Scientist: The target is an AraC family transcriptional regulator from Bdellovibrio.

Target sequence: MTHSFTQKADIKIVGISVRTSNGAEMKGSGKIGAHWQKFFSDGVMQKIPNQIAEGPIYAIYTDYESDVNGEYSFVLGKEVSSFDNLPDGLISKVLPASRYAAFTSKQGQMPNVVIELWQHIWGLSPADLGAERAYEADFEVYDQRSADPQNCQVDVFLSVR

Starting minibinder: RLTKKEEILFALAAVAASYQRLLQFAFFRARENGGKIDEETREIVERAREEFEEEVEYLYRLL

A model of the two together, with the target as the first chain:
Amino acid sequence: MTHSFTQKADIKIVGISVRTSNGAEMKGSGKIGAHWQKFFSDGVMQKIPNQIAEGPIYAIYTDYESDVNGEYSFVLGKEVSSFDNLPDGLISKVLPASRYAAFTSKQGQMPNVVIELWQHIWGLSPADLGAERAYEADFEVYDQRSADPQNCQVDVFLSVR
Amino acid sequence: RLTKKEEILFALAAVAASYQRLLQFAFFRARENGGKIDEETREIVERAREEFEEEVEYLYRLL
């Protein structure tokens, strides 16, 4: 599996956020699953104004306390053109302009394609990655290629220095 | 409105996210301990793996 580097401008996101840590996820008090459930059961996508047309769902790990070992925010949302008319109960988040290592999963079944991609990522040394992770924002992109769970492909972007 | 397939897809995404974050924690704890995973962490990971496999199997039966 290979990855490339790309520069991205600021990304305006509207969605919902929860605070968690990998330690909390390990101890059976996982918030990430519940956050996904809230996202679609509350119809969050339908409430987001000013969406970029036909844009993907962003699953974002950001606001890191430190690195993978600390607390972070898990944000589910869509890219928007502006924060005008933000509904109560939704948050606005700007992912600042940054350099990213871009990964595309194998095509295959959920959840394996996403899990295997992350396993690959956390096994990379800085030398293998070709950069140091910045821990600004790391996110999964769910677009049309992910629509069939039996034949799915997902992108992951890791912020780097 | 989400279709049934979309709901199952997002439930699978939730399972993937939870499980990979747990595995990442276990991996980095082992790295800090000279490549050895402690017994408590190993037991948690094995239990989580069983739950993960059961949930994935269940979700695919709904498709």

Colleague: All structures and shifts in binding here come from prediction, not measurement.

Scientist: The binder's F10, in helix 1, rests against the target's W36, F40 and I57. Would you class F10A as stronger, weaker or unchanged?

Colleague: Weaker, by prediction, so the starting design remains the reference. Alanine reaches only F40, probably leaving this hydrophobic patch underfilled.

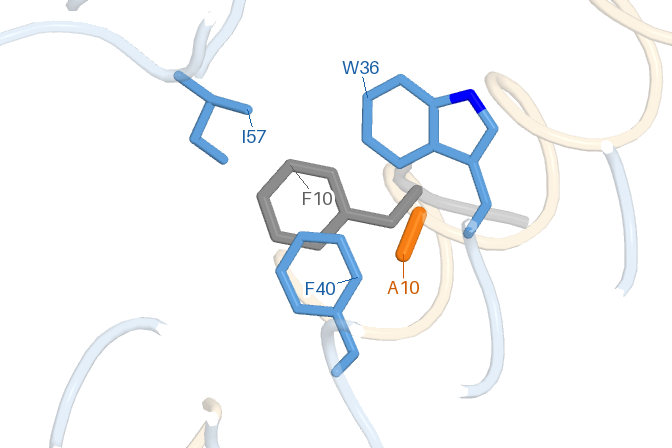
F10A, with the old side chain gray, the new one orange, and target W36, F40 and I57 blue. Only one of the repeated predictions is pictured each time, with dashes for its possible hydrogen bonds; the text counts only contacts that most of the models share.

Scientist: A17, also in helix 1, only grazes target I32, W36 and Y61. Suppose we introduce A17S. What happens to binding?

Colleague: It is predicted to improve greatly. Serine forms a hydrogen bond with target W36, while binder Q20 gains one with target Y61. A small hydroxyl seems to supply a polar partner where space is limited. This candidate becomes the reference.

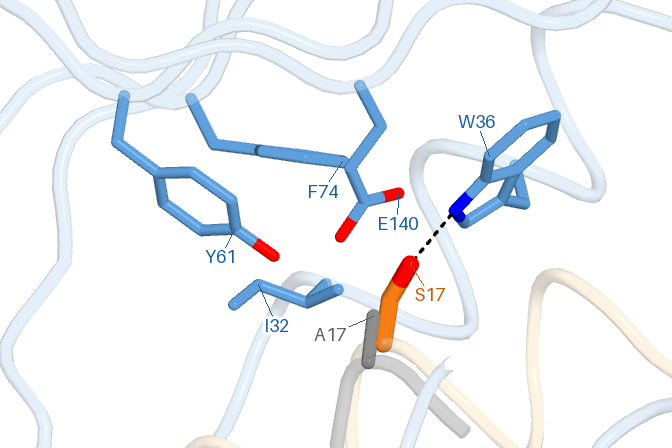
A17S among target I32, W36 and Y61.

Scientist: Binder E40, in helix 2, has no lasting contact with the target. Does E40L raise, lower or preserve binding?

Colleague: It preserves predicted binding. Leucine doesn't engage the target either, which probably explains why. The change isn't kept.

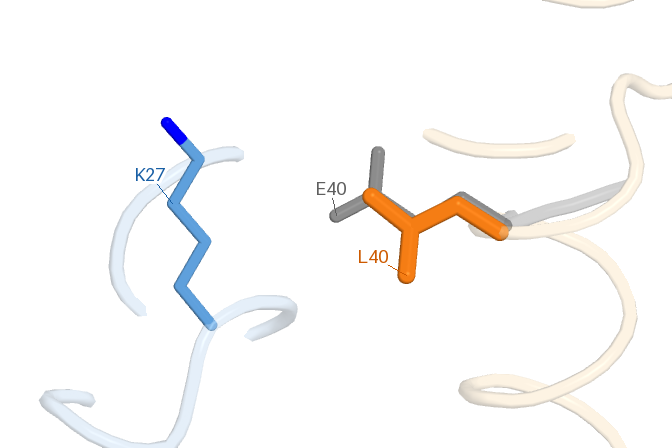
E40L, shown with target K27.

Scientist: L9, in the binder's first helix, lies against target S146 and P149. Does L9D reduce affinity?

Colleague: Yes, computed affinity falls sharply. Aspartate still touches P149 but loses S146. Partly burying a charge where leucine sat is probably costly, and L9 stays.

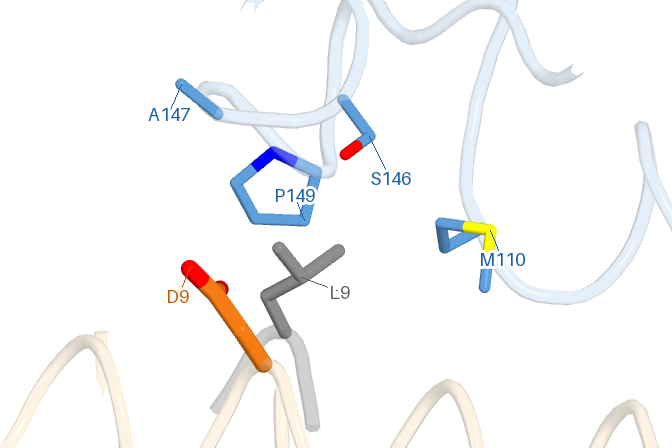
L9D beside target S146 and P149.

Scientist: In helix 1, A16 touches target P111 and V114. Binder R21 hydrogen-bonds to target N22 and Y72 and contacts E25, I32 and Y61. Is binding better after A16L+R21V?

Colleague: Not better; it is predicted to be about the same, and neither change is kept. Leucine adds target M110 and I115, while valine retains only E25. The effects may offset each other, but this pair alone can't separate them.

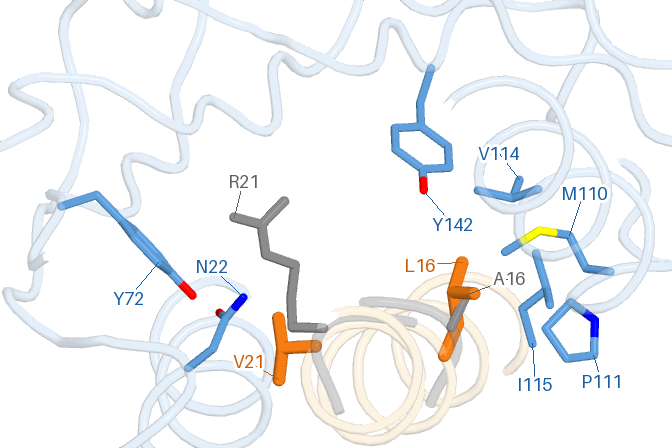
A16L+R21V with target N22, Y72, M110, P111, V114 and I115.

Scientist: Along that helix, Q20 hydrogen-bonds to target Y61 and lies against W118 and W122, and binder R31 just brushes W122. Would you call Q20M+R31Y a stronger or weaker binder?

Colleague: Much weaker, as modelled, so the reference stands. Methionine keeps both tryptophan contacts but loses the hydrogen bond, and tyrosine finds no stable partner. The lost bond is a plausible cause, though either change could contribute.

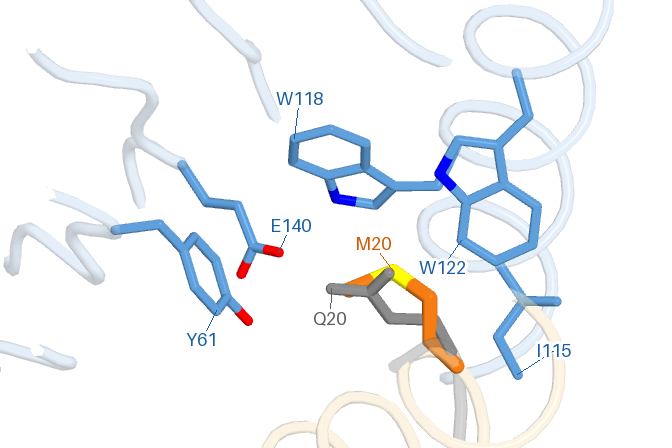
Q20M near target Y61, W118 and W122.

Scientist: Take that same Q20, bonded to target Y61. Where does Q20R belong: stronger, weaker or no change?

Colleague: Weaker, in the prediction. Arginine keeps the bond and both tryptophans, and even adds a salt bridge to target E140, so the contacts don't explain the drop. Q20 stays.

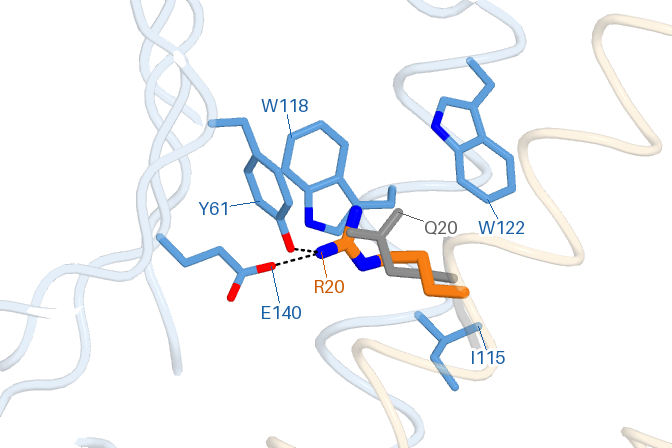
Q20R with target Y61, W118, W122 and E140.

Scientist: Binder R21 reaches target N22, E25, I32, Y61 and Y72. What would R21N do to binding?

Colleague: It is expected to weaken greatly, so arginine remains. Asparagine only skims those residues. A short polar group may be partly shielded from water here without reaching a hydrogen-bond partner in return.

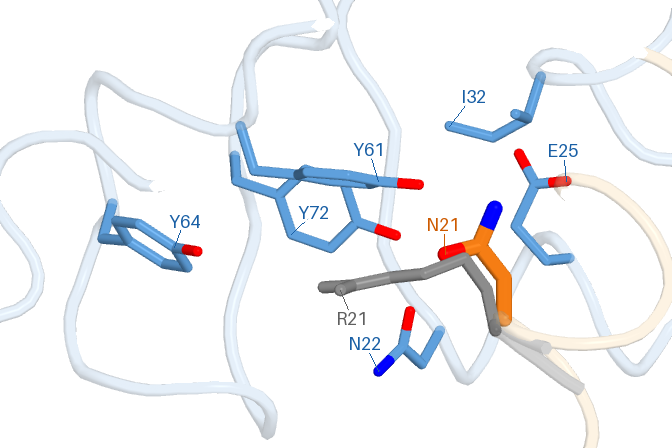
R21N amid target N22, E25, I32, Y61 and Y72.

Scientist: Back to binder L9, on target S146 and P149. Tell me whether L9Y raises, lowers or preserves binding.

Colleague: It roughly preserves modelled binding. Tyrosine keeps both contacts, hydrogen-bonds to S146, and adds target M110, Y142 and C152. The site seems to accept a large uncharged side chain without rewarding the extra contacts. The reference keeps leucine.

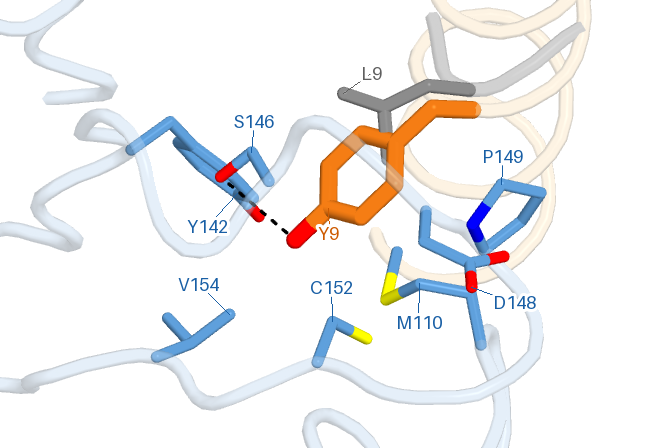
L9Y among target M110, Y142, S146, P149 and C152.

Scientist: L12, a turn further along, leans on target M110. Does L12N cost affinity?

Colleague: Yes, predicted affinity decreases, so L12 stays. Asparagine touches target M110 and P111, but its polar amide is probably a poor match for those nonpolar side chains.

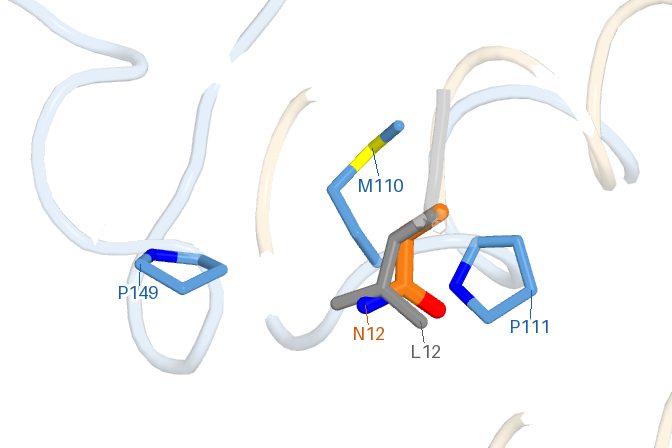
L12N beside target M110 and P111.

Scientist: Binder L9 meets target S146 and P149, while F52 in helix 2 covers target P111 and I115. Is binding better after L9E+F52W, or not?

Colleague: No, it is computed to be far worse, and both are dropped. Glutamate trades S146 for target A147, while tryptophan keeps the phenylalanine's partners. The resemblance to L9D suggests that negative charge at position 9 is the trouble, though F52W may contribute.

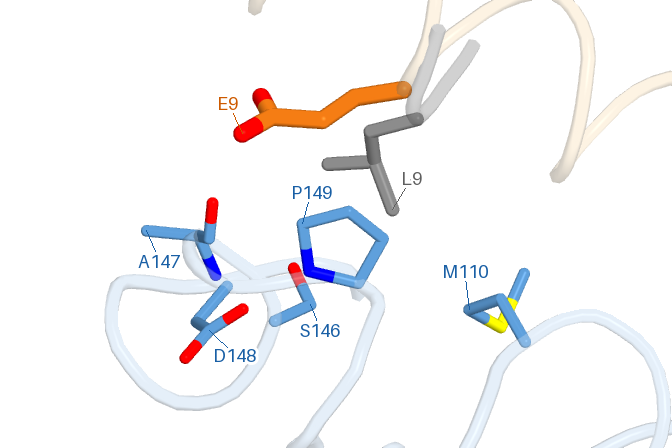
L9E near target S146, A147, D148 and P149.

Scientist: Binder R21 bonds to target N22 and Y72, and I44 in helix 2 touches target M26. Would R21Q+I44V give a stronger or weaker binder?

Colleague: A weaker one, by prediction, so neither is kept. Glutamine holds the Y72 bond and a contact with target I32 but loses N22, while valine still meets M26. Reduced reach at position 21 may matter, but it isn't isolated here.

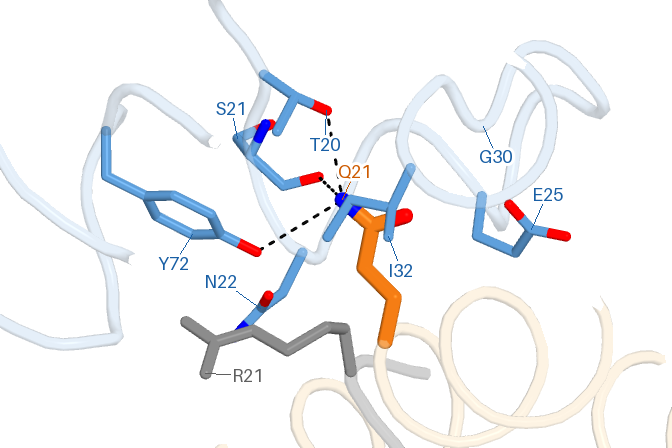
R21Q with target N22, I32 and Y72.

Scientist: Binder A16 sits against target P111 and V114. How would you sort A16L alone: stronger, weaker or unchanged?

Colleague: Weaker, as computed, although leucine again adds target M110 and I115. It may crowd the interface, and A16 stays. Since A16L+R21V comes out level, valine seems to compensate in that pairing, so arginine at 21 isn't indispensable.

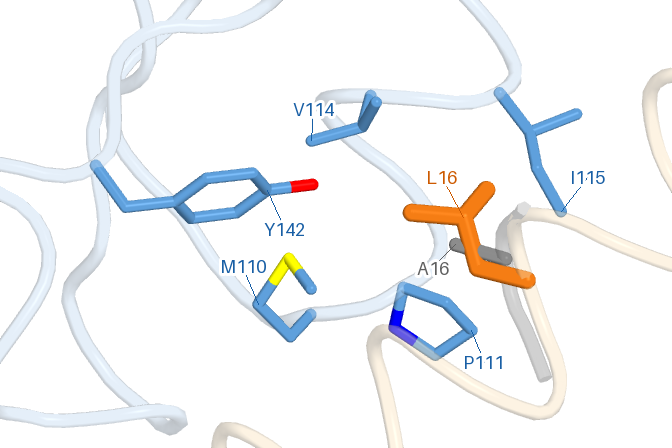
A16L against target M110, P111, V114 and I115.

Scientist: Binder S17 hydrogen-bonds to target W36. Suppose S17V goes in. What follows?

Colleague: Binding is predicted to weaken severely, and serine stays. The binder can't be placed reliably on the target, so there are no new contacts to interpret. Valine lacks the hydroxyl, and its branched shape may not fit.

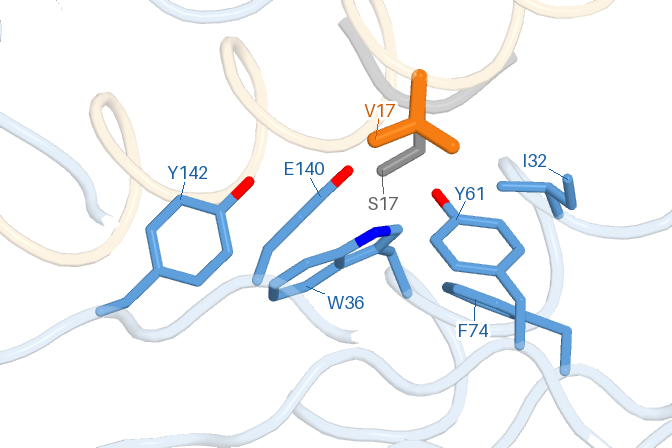
S17V, shown with target I32, W36 and Y61.

Scientist: Q24 in helix 1 hydrogen-bonds to target N22 and touches V68 and W122. Y60 in helix 2 bonds to the backbone of target M110 and P149 and touches Q150. Does Q24F+Y60L raise, lower or preserve binding?

Colleague: It lowers predicted binding, leaving the reference as it is. Phenylalanine keeps V68 and W122, and leucine meets target Q109. Neither side chain can make the old hydrogen bonds, which probably hurts, though their shares are unknown.

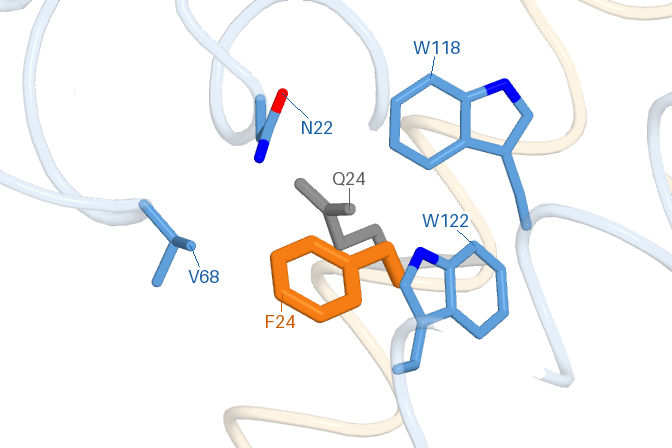
Q24F beside target N22, V68 and W122.

Scientist: In the reference's first helix, F10 contacts target F40 and I57, and R29 hardly reaches target M26. Does F10E+R29V reduce affinity?

Colleague: Yes, modelled affinity drops steeply, and both are discarded. Glutamate retains only F40, and valine makes no lasting contact. A charge on that hydrophobic patch is the likelier cause, though R29V isn't tested alone.

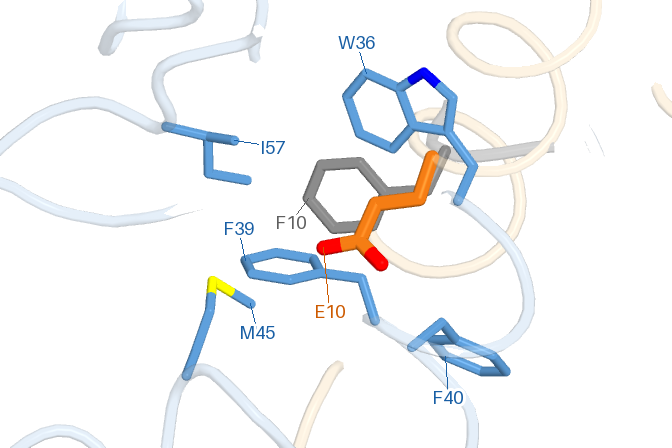
F10E near target W36, F40 and I57.

Scientist: With binder F10 on target F40 and I57, and F28 further along the helix on target V68, is binding better after F10R+F28I?

Colleague: No, it is predicted to be much worse, so neither carries forward. Arginine keeps both partners and adds target M45, while isoleucine still touches V68. Contact alone seems insufficient when a charged group replaces the ring, although F28I may share the blame.

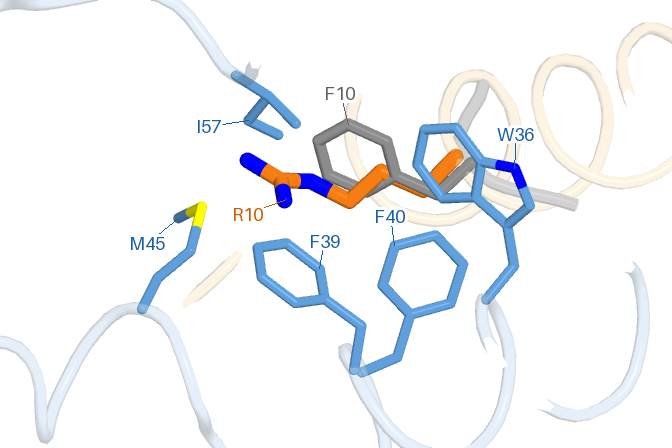
F10R among target F40, M45 and I57.

Scientist: In helix 1, S18 lightly brushes target I32 and G33, and binder F25 lies across target N22, G23 and M26. If S18L+F25Y is made, is the result stronger or weaker?

Colleague: Stronger, by prediction, and it becomes the reference. Leucine meets target E25, tyrosine keeps the old ring's partners, and binder F10 regains target W36. Leucine may add packing and favor the helix, but neither change can be credited separately.

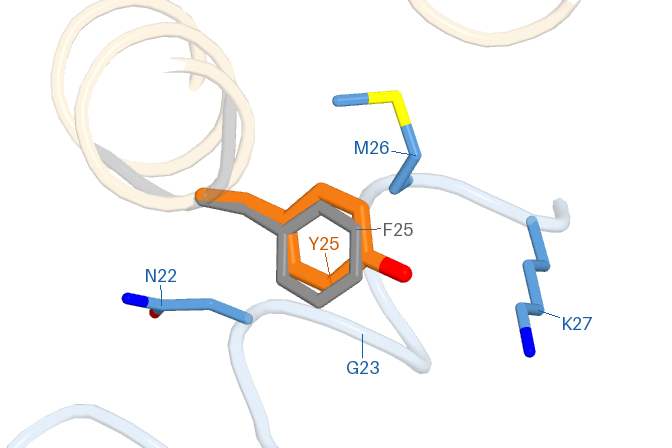
F25Y against target N22, G23 and M26.

Scientist: Which candidate is best overall?

Colleague: The one carrying A17S+S18L+F25Y. It has a confidently modelled interface and is predicted to bind far better than the start.

Final sequence: RLTKKEEILFALAAVASLYQRLLQYAFFRARENGGKIDEETREIVERAREEFEEEVEYLYRLL

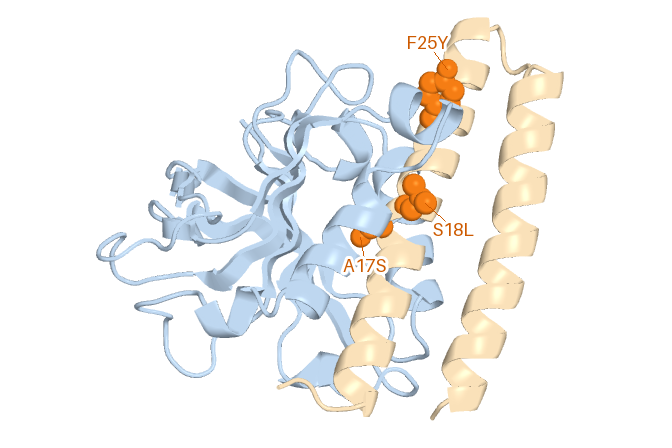
The final complex, with the target pale blue, the binder pale orange, and the A17S+S18L+F25Y side chains as orange spheres.

Scientist: What does this target want from a binder?

Colleague: The predictions favor a first helix that combines hydrophobic packing with well-placed hydrogen bonds. The clearest gain is a small hydroxyl at binder position 17, facing target W36. They also favor phenylalanine at 10 against target F40 and I57, leucine or tyrosine at 9 against target P149, leucine at 12 on target M110, and a small residue at 16.

Further along, they prefer glutamine at 20, bonded to target Y61, and arginine over asparagine at 21. Binder L18 and Y25 are supported as a pair, as is keeping the hydrogen bonds of Q24 and of Y60 in helix 2.

They argue against valine at 17, asparagine at 12 and alanine at 10, and probably against negative charge at 9 or either charge at 10. Extra contacts alone are a poor guide, since L9Y, A16L and Q20R all add some without improving predicted binding.